The starting design was a 76-residue helical minibinder against a cupin type-1 domain-containing protein from Trichosporon asahii var. asahii. Every structure and binding outcome described here was computed, not measured.

Target sequence: MPANPVIKKDDVKFEDRTHWLNKSVSFKQARLANQAGMSKSAVNLNVLGPDMESTEMHAHSSAEEWLYIIRGSGTLFLIPPGPSPLSTKDDPDAASKIQECTLEPGDFVGLPVPQQWAHTLKAGKGGIEYLVGANCYDAGVCQYPLKNKTLIIANVQRVTCDTDAFQGGCCK

Starting binder sequence: GNEAFRKIIRELLPIFNGDPYRSKLSDEQVDEILKYIREEDQKGLEEAFRRFEITRVADSKKFAKAYLKVLKALMK

Predicted structure:
């Protein structure tokens, strides 16, 4: 049976979300596109309580990602692009480069591929509700510049490693 | 075949290496790397990385070991 294309607000199914690399992440998420049977796009409704974090500071190689703020407020933390596109190096100066941008209802964030702005969102004291969307992809990496971690994705397979395990070319 | 793994090898592993040249691997090169990973042939992979200029010569053993571990796990 094909999925019903309409998800009424009372039929939205929330689940608790955590993050494998950031144990302080705890929020409610509804995977709307998945609930509607979509396979090429992800669209999730995220509801973060006061001071909750959405994820760990990260950048994707293959996901074109967007956010749209519905309610509440929060702070988007960003690490701006370096002299090179998406880098596999652990950058010891990354934390000193963090920028903050307040997000309010109606604000939009766009992150084209490859993502050059590492990012994470923290809810304000009143919480935040937003849509987040991205294309689905079958191969890519997610880099966590503050934790020296890289997540490698191929189909359903996931492997993590320390980012600096691959550093050697920089010492030519 | 396994297009996701070929994409990882072809386009993304040079990025992991921090290779400033980011040269594209040929289909033959990708197939050779994939063969060594499937065979768990670390020395073959080390020589391929050096010959294809994916890594500096001095680093090829370190990277072959790391890449074999990661890519073998991805192919399970």
């Amino acid at each position: 049976m094909p999925a019903n294309p309409v998800i009424k607000k009372d039929d939205v199914k929330f689940e608790d979300r955590t993050h494998w690399l950031n144990k302080s992440v705890s929020f409610k998420q509804a995977r709307l596109a998945n609930q509607a049977g979509m396979s090429k796009s992800a669209v999730n409704l995220n509801v973060l309580g006061p001071d909750m974090e959405s994820t760990e500071m990260h950048a994707h190689s293959s996901a074109e990602e967007w956010l749209y703020i519905i309610r509440g407020s929060g702070t988007l933390f960003l690490i701006p692009p370096g002299p090179s596109p998406l880098s596999t190096k652990d950058d010891p100066d990354a934390a000193s480069k963090i920028q903050e941008c307040t997000l309010e209802p109606g604000d939009f964030v766009g992150l084209p591929v490859p993502q050059q702005w590492a990012h994470t969102l923290k809810a304000g004291k009143g919480g935040i509700e937003y849509l987040v969307g991205a294309n689905c992809y079958d191969a890519g990496v997610c880099q966590y510049p503050l934790k020296n971690k890289t997540l490698i994705i191929a189909n359903v397979q996931r492997v993590t490693c320390d980012t600096d395990a691959f550093q050697g070319g920089c010492c030519k | 075949g396994n297009e996701a793994f070929r994409k990882i090898i072809r386009e993304l592993l040079p990025i992991f290496n921090g290779d400033p040249y980011r040269s594209k691997l040929s289909d033959e090169q990708v197939d050779e790397i994939l063969k060594y990973i499937r065979e768990e042939d670390q020395k073959g992979l080390e020589e391929a990385f050096r010959r294809f200029e994916i890594t500096r010569v001095a680093d090829s053993k370190k990277f072959a070991k790391a890449y074999l571990k990661v890519l073998k796990a991805l192919m399970k």

The binder sat on the target through helices 1 and 4. In helix 1, I8 lay against target strand residues A139, G140 and I152, while F16 met target T150 and F166. In helix 4, F63, A66, Y67 and V70 gathered around target F166, and L74 rested on target I152, Q157 and V159. This design was the first reference, and a variant's mutations were kept only if it replaced the reference.

The first variant changed A to W at position 4 in helix 1, where alanine grazed target D138, A139 and N155. It came out behind in the prediction. No reliable pose emerged, perhaps because the indole was too bulky for the site.

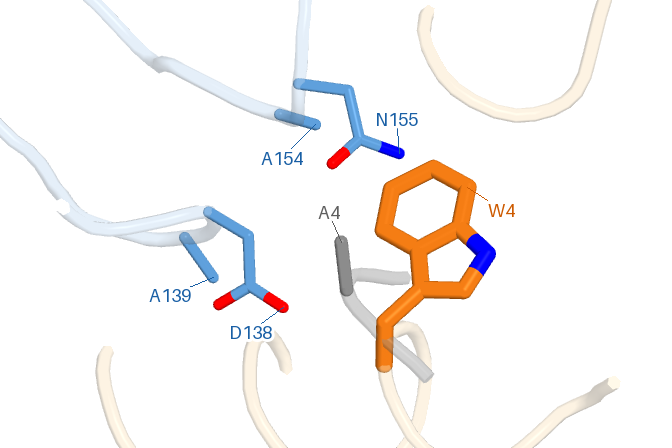
A to W at position 4 near target D138, A139, A154 and N155, with the old side chain gray, the new one orange and target residues blue. Throughout, dashed lines are the polar contacts of just the one model drawn; some don't hold up in repeat predictions, and the text doesn't count them.

Next, N to Q at position 2 was paired with F to L at position 63. N2 had no lasting target contact, while F63 lay against target F166 and Q167. The prediction hardly moved. Neither new residue held a contact, suggesting that the ring at 63 was dispensable in this design.

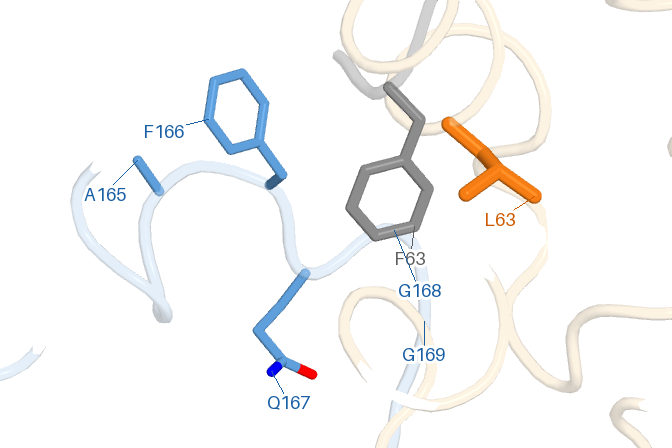
F to L at position 63, beside target A165 through G169.

F to H at position 16 replaced the ring resting on target T150 and F166. The result was a predicted loss, with no dependable placement of the binder. The smaller, more polar imidazole probably suited this nonpolar contact poorly.

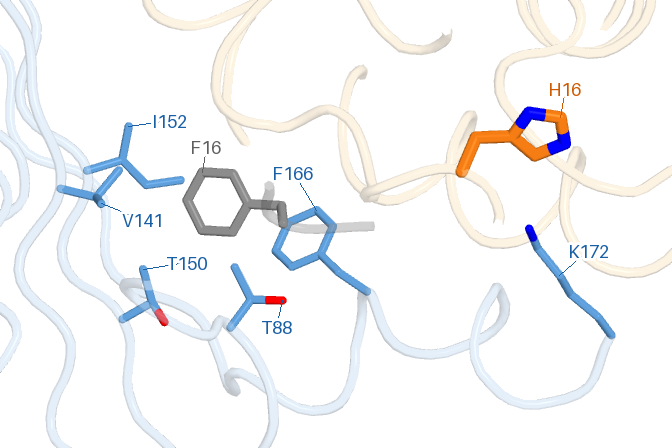
F to H at position 16 near target T150 and F166, with the variant laid onto the earlier pose.

E to L at position 11 altered a helix 1 residue with no persistent target contact. This variant came out ahead in the prediction and became the reference. L11 settled on target G140, and binder V70 reached target I152. Glycine leaves the strand's surface exposed, and leucine could plausibly cover it without the cost of burying a charge.

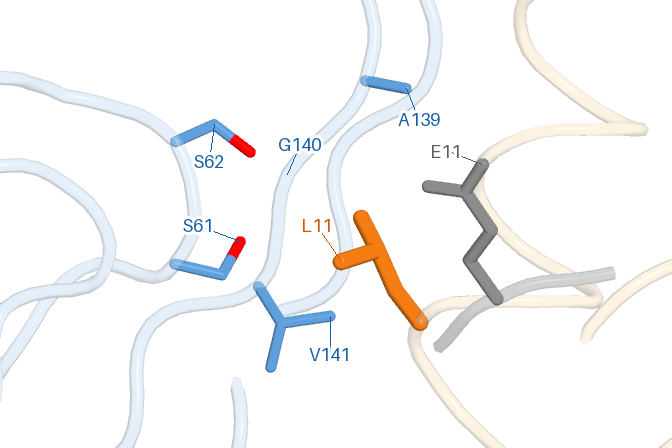
E to L at position 11, with target S61, S62, A139, G140 and V141.

Another variant combined G to I at position 18 with L to F at position 74. The loop glycine brushed target C170, and L74 touched target I152, A154, Q157 and V159. A predicted loss followed. F74 kept those partners, but I18 held none. Binder V70 traded target I152 for C161, and binder K62 lost its hydrogen bond to the target Q167 backbone. Either a stiffer loop or the larger ring could have been responsible.

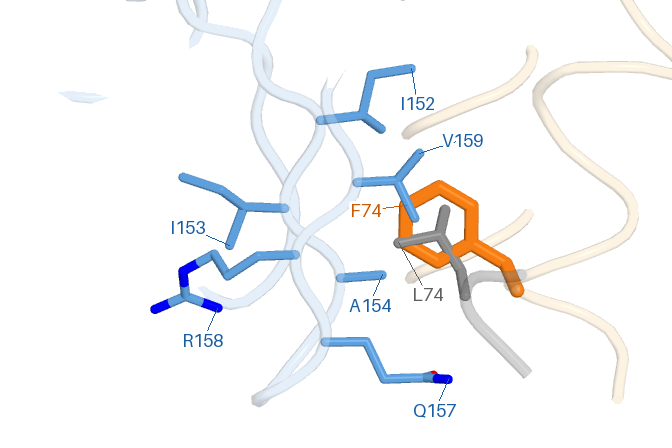
L to F at position 74, against target I152, A154, Q157 and V159.

I to L at position 8 reshaped the side chain lying on target A139, G140 and I152. The prediction put it behind the reference. L8 retained only I152, although binder L11 picked up target A139 and binder L74 reached target R158. Isoleucine branches nearer the backbone, which may have fitted this shallow surface better.

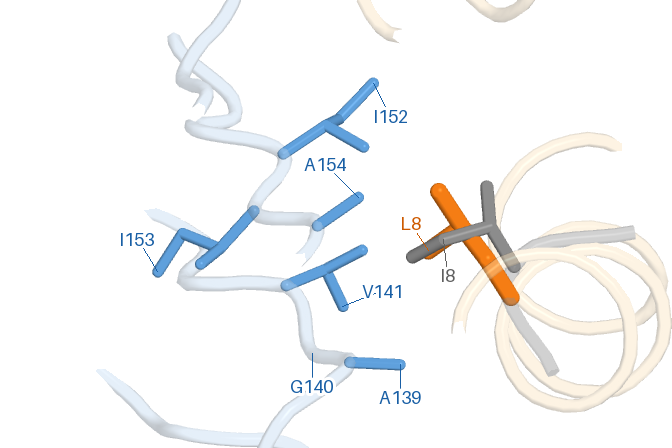
I to L at position 8, near target A139, G140 and I152.

A to Q at position 4 came together with I to L at position 15. In the reference, A4 touched target D138 and A154, and I15 touched target V141 and Q143. The predicted loss was large, and the binder had no convincing pose. Both mutations altered packing residues of helix 1, but their effects could not be separated.

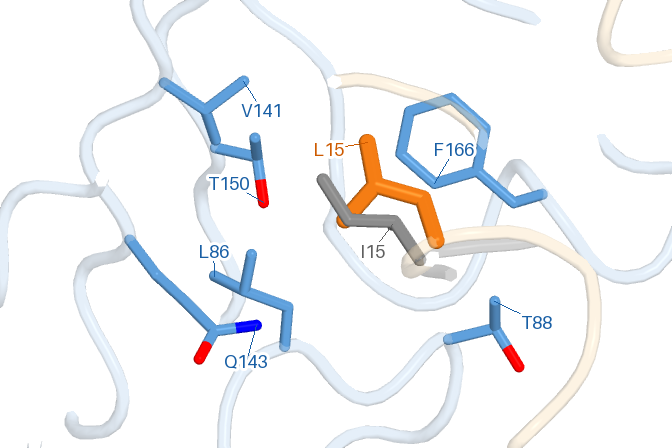
I to L at position 15, with target L86, T88, V141, Q143, T150 and F166.

In helix 4, A to F at position 66 enlarged a residue touching target F166. It brought a predicted gain and was carried forward. The ring lay on target C161, probably covering nonpolar surface beyond alanine's reach. The gain came despite the loss of binder K62's hydrogen bond to the target Q167 backbone.

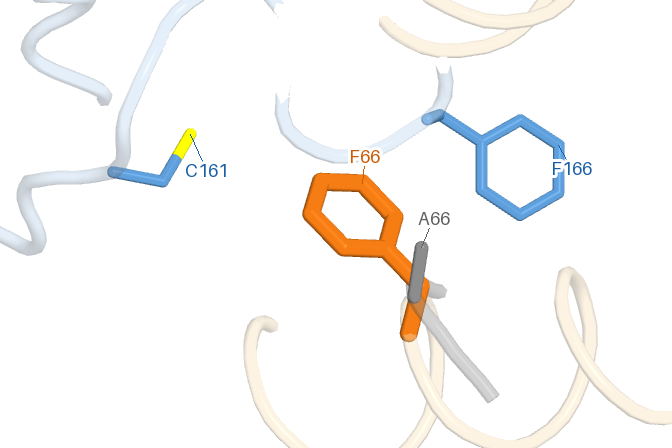
A to F at position 66, beside target C161 and F166.

A to Y at position 58 was then combined with L to E at position 74. A58 had no regular partner, whereas L74 lay among target I152, A154 and Q157 through V159. This pair came out far behind in the prediction. Y58 touched target Q167, binder residues 58 and 59 formed backbone hydrogen bonds with target F166, and E74 hydrogen-bonded to target N155. However, leucine's packing was gone, and binder A4, F5 and K7 each lost contact with target D138 or A154. Placing a charge on the nonpolar patch was a likely cause, though it was not tested alone.

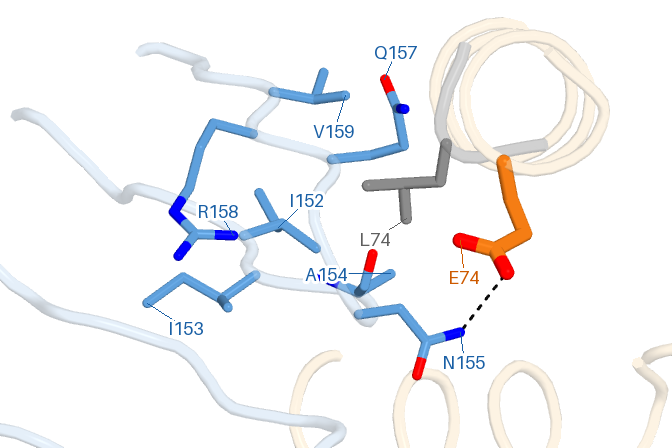
L to E at position 74, near target I152, A154, N155 and V159.

F to Y at position 16 added a hydroxyl to the ring that met target F166. The prediction showed a loss. Y16 merely skimmed target T88, and binder V70 left target I152. As with histidine, added polarity seemed poorly tolerated here.

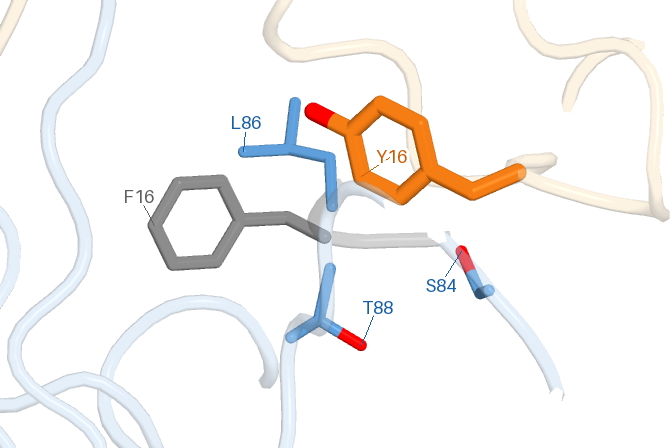
F to Y at position 16 near target S84, L86 and T88, with the old binder laid onto the new pose.

R to K at position 56 changed a loop residue in faint contact with target G169. The variant finished level in the prediction. K56 hydrogen-bonded to the target C170 backbone, but such a peripheral bond may offer little over bonding to water.

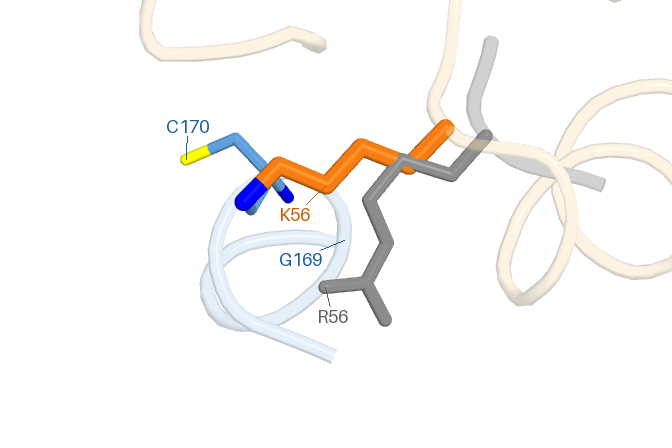
R to K at position 56, beside target G169 and C170.

K to L at position 62 removed an amine that now hydrogen-bonded to the target G168 backbone. There was no appreciable predicted change. L62 leaned on target F166, so new packing may have offset the lost bond.

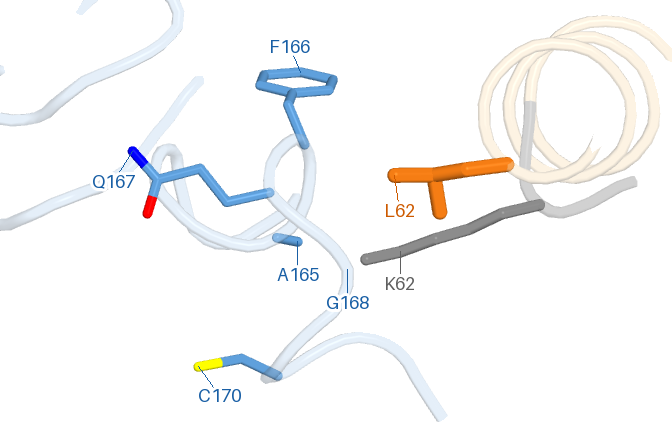
K to L at position 62, near target F166, Q167 and G168.

F to Y at position 63 was paired with A to E at position 73. F63 only grazed target F166 by this stage, as A73 did target Q157 and V159. The predicted result was roughly a tie. Y63 lightly touched target F166 through G168, and E73 rested on target V159. Both positions probably lay near the rim, where polar groups could remain solvated.

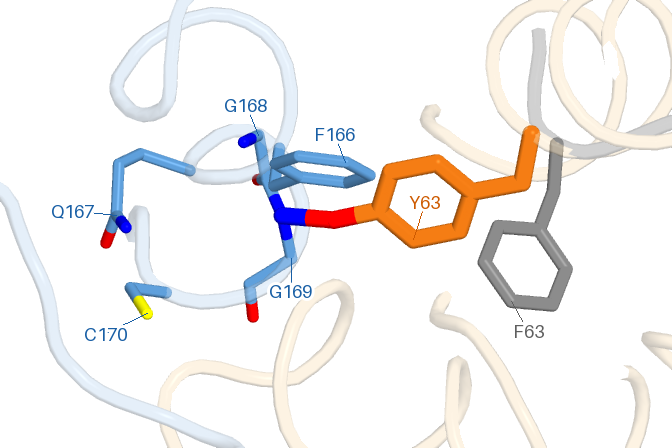
F to Y at position 63, alongside target F166 through C170.

A to Q at position 73 replaced the same alanine, next to target Q157 and V159. It came out about even in the prediction. Like glutamate, glutamine reached V159, apparently adding too little to matter.

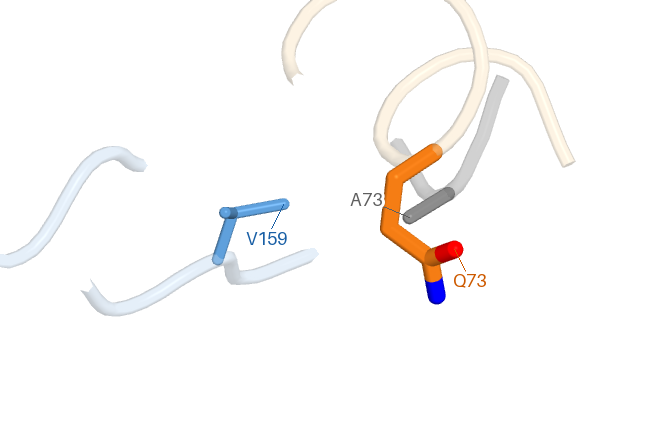
A to Q at position 73, beside target V159.

I to Q at position 8 put an amide where isoleucine covered target A139, G140 and I152. A large predicted loss resulted, with no trustworthy pose. Together with the leucine variant, this suggested that the site needed both nonpolar character and the right shape.

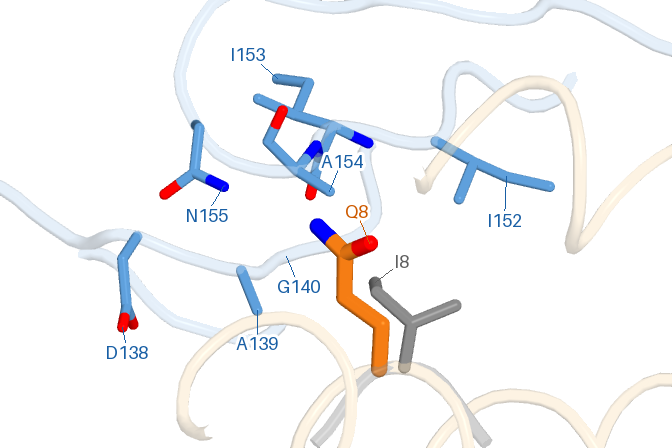
I to Q at position 8 near target A139, G140 and I152, with the variant laid onto the earlier pose.

I to N at position 15 replaced the side chain resting on target V141. The variant fell far behind in the prediction. N15 held no contact and the binder shifted, separating its K7 from target D138, V70 from target I152 and L74 from target A154. The isoleucine had probably helped fix the whole pose.

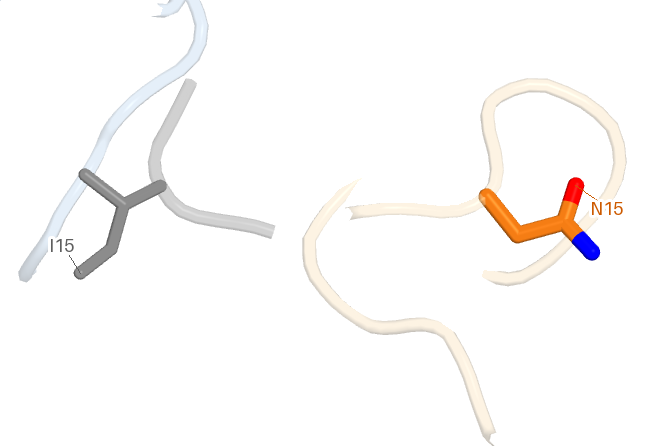
I to N at position 15, with the old binder laid onto the new pose and no target residue near enough to draw.

A to V at position 4 was combined with F to Y at position 63. A4 touched target D138 and A154, while F63 brushed target F166. The pair gave a predicted gain and became the reference. V4 added target N155 to alanine's partners, and Y63 sat more firmly on F166. Binder I8 gained target A154 and binder F16 gained target T163, while K7 lost its packing on target D138 and V70 left target I152. Compact valine may have filled space that could not take tryptophan, but neither mutation was tested alone.

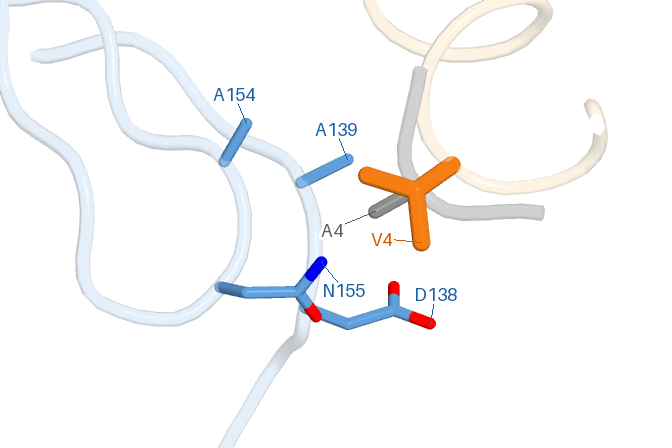
A to V at position 4, with target D138, A139, A154 and N155.

That variant was the best overall, far ahead of the start in the prediction and with a confidently modelled interface. It carried A to V at position 4, E to L at position 11, F to Y at position 63 and A to F at position 66.

Final binder sequence: GNEVFRKIIRLLLPIFNGDPYRSKLSDEQVDEILKYIREEDQKGLEEAFRRFEITRVADSKKYAKFYLKVLKALMK

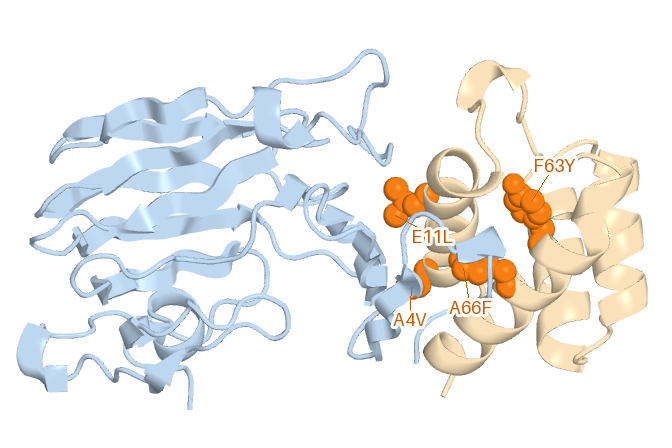
The final complex, with the target pale blue, the binder pale orange and side chains that differ from the start as orange spheres.

The predictions favored nonpolar coverage of the target's strands and the area around its F166. In binder helix 1, that meant I8 on target A139, I152 and A154, L11 on target G140, I15 on target V141 and Q143, and F16 on target T150, T163 and F166. A small side chain suited binder position 4, and binder K7 formed a salt bridge with target D138 in the final model. In helix 4, the predictions favored F66 on target C161 and A165, and L74 against target I152 through V159, although position 74 was never changed alone. Binder positions 56, 62, 63 and 73 tolerated the replacements tried, and new hydrogen bonds did not by themselves bring a predicted gain. The changes to avoid were polar groups at binder positions 8, 15 and 16, leucine at 8, great bulk at 4 and, less certainly, charge at 74.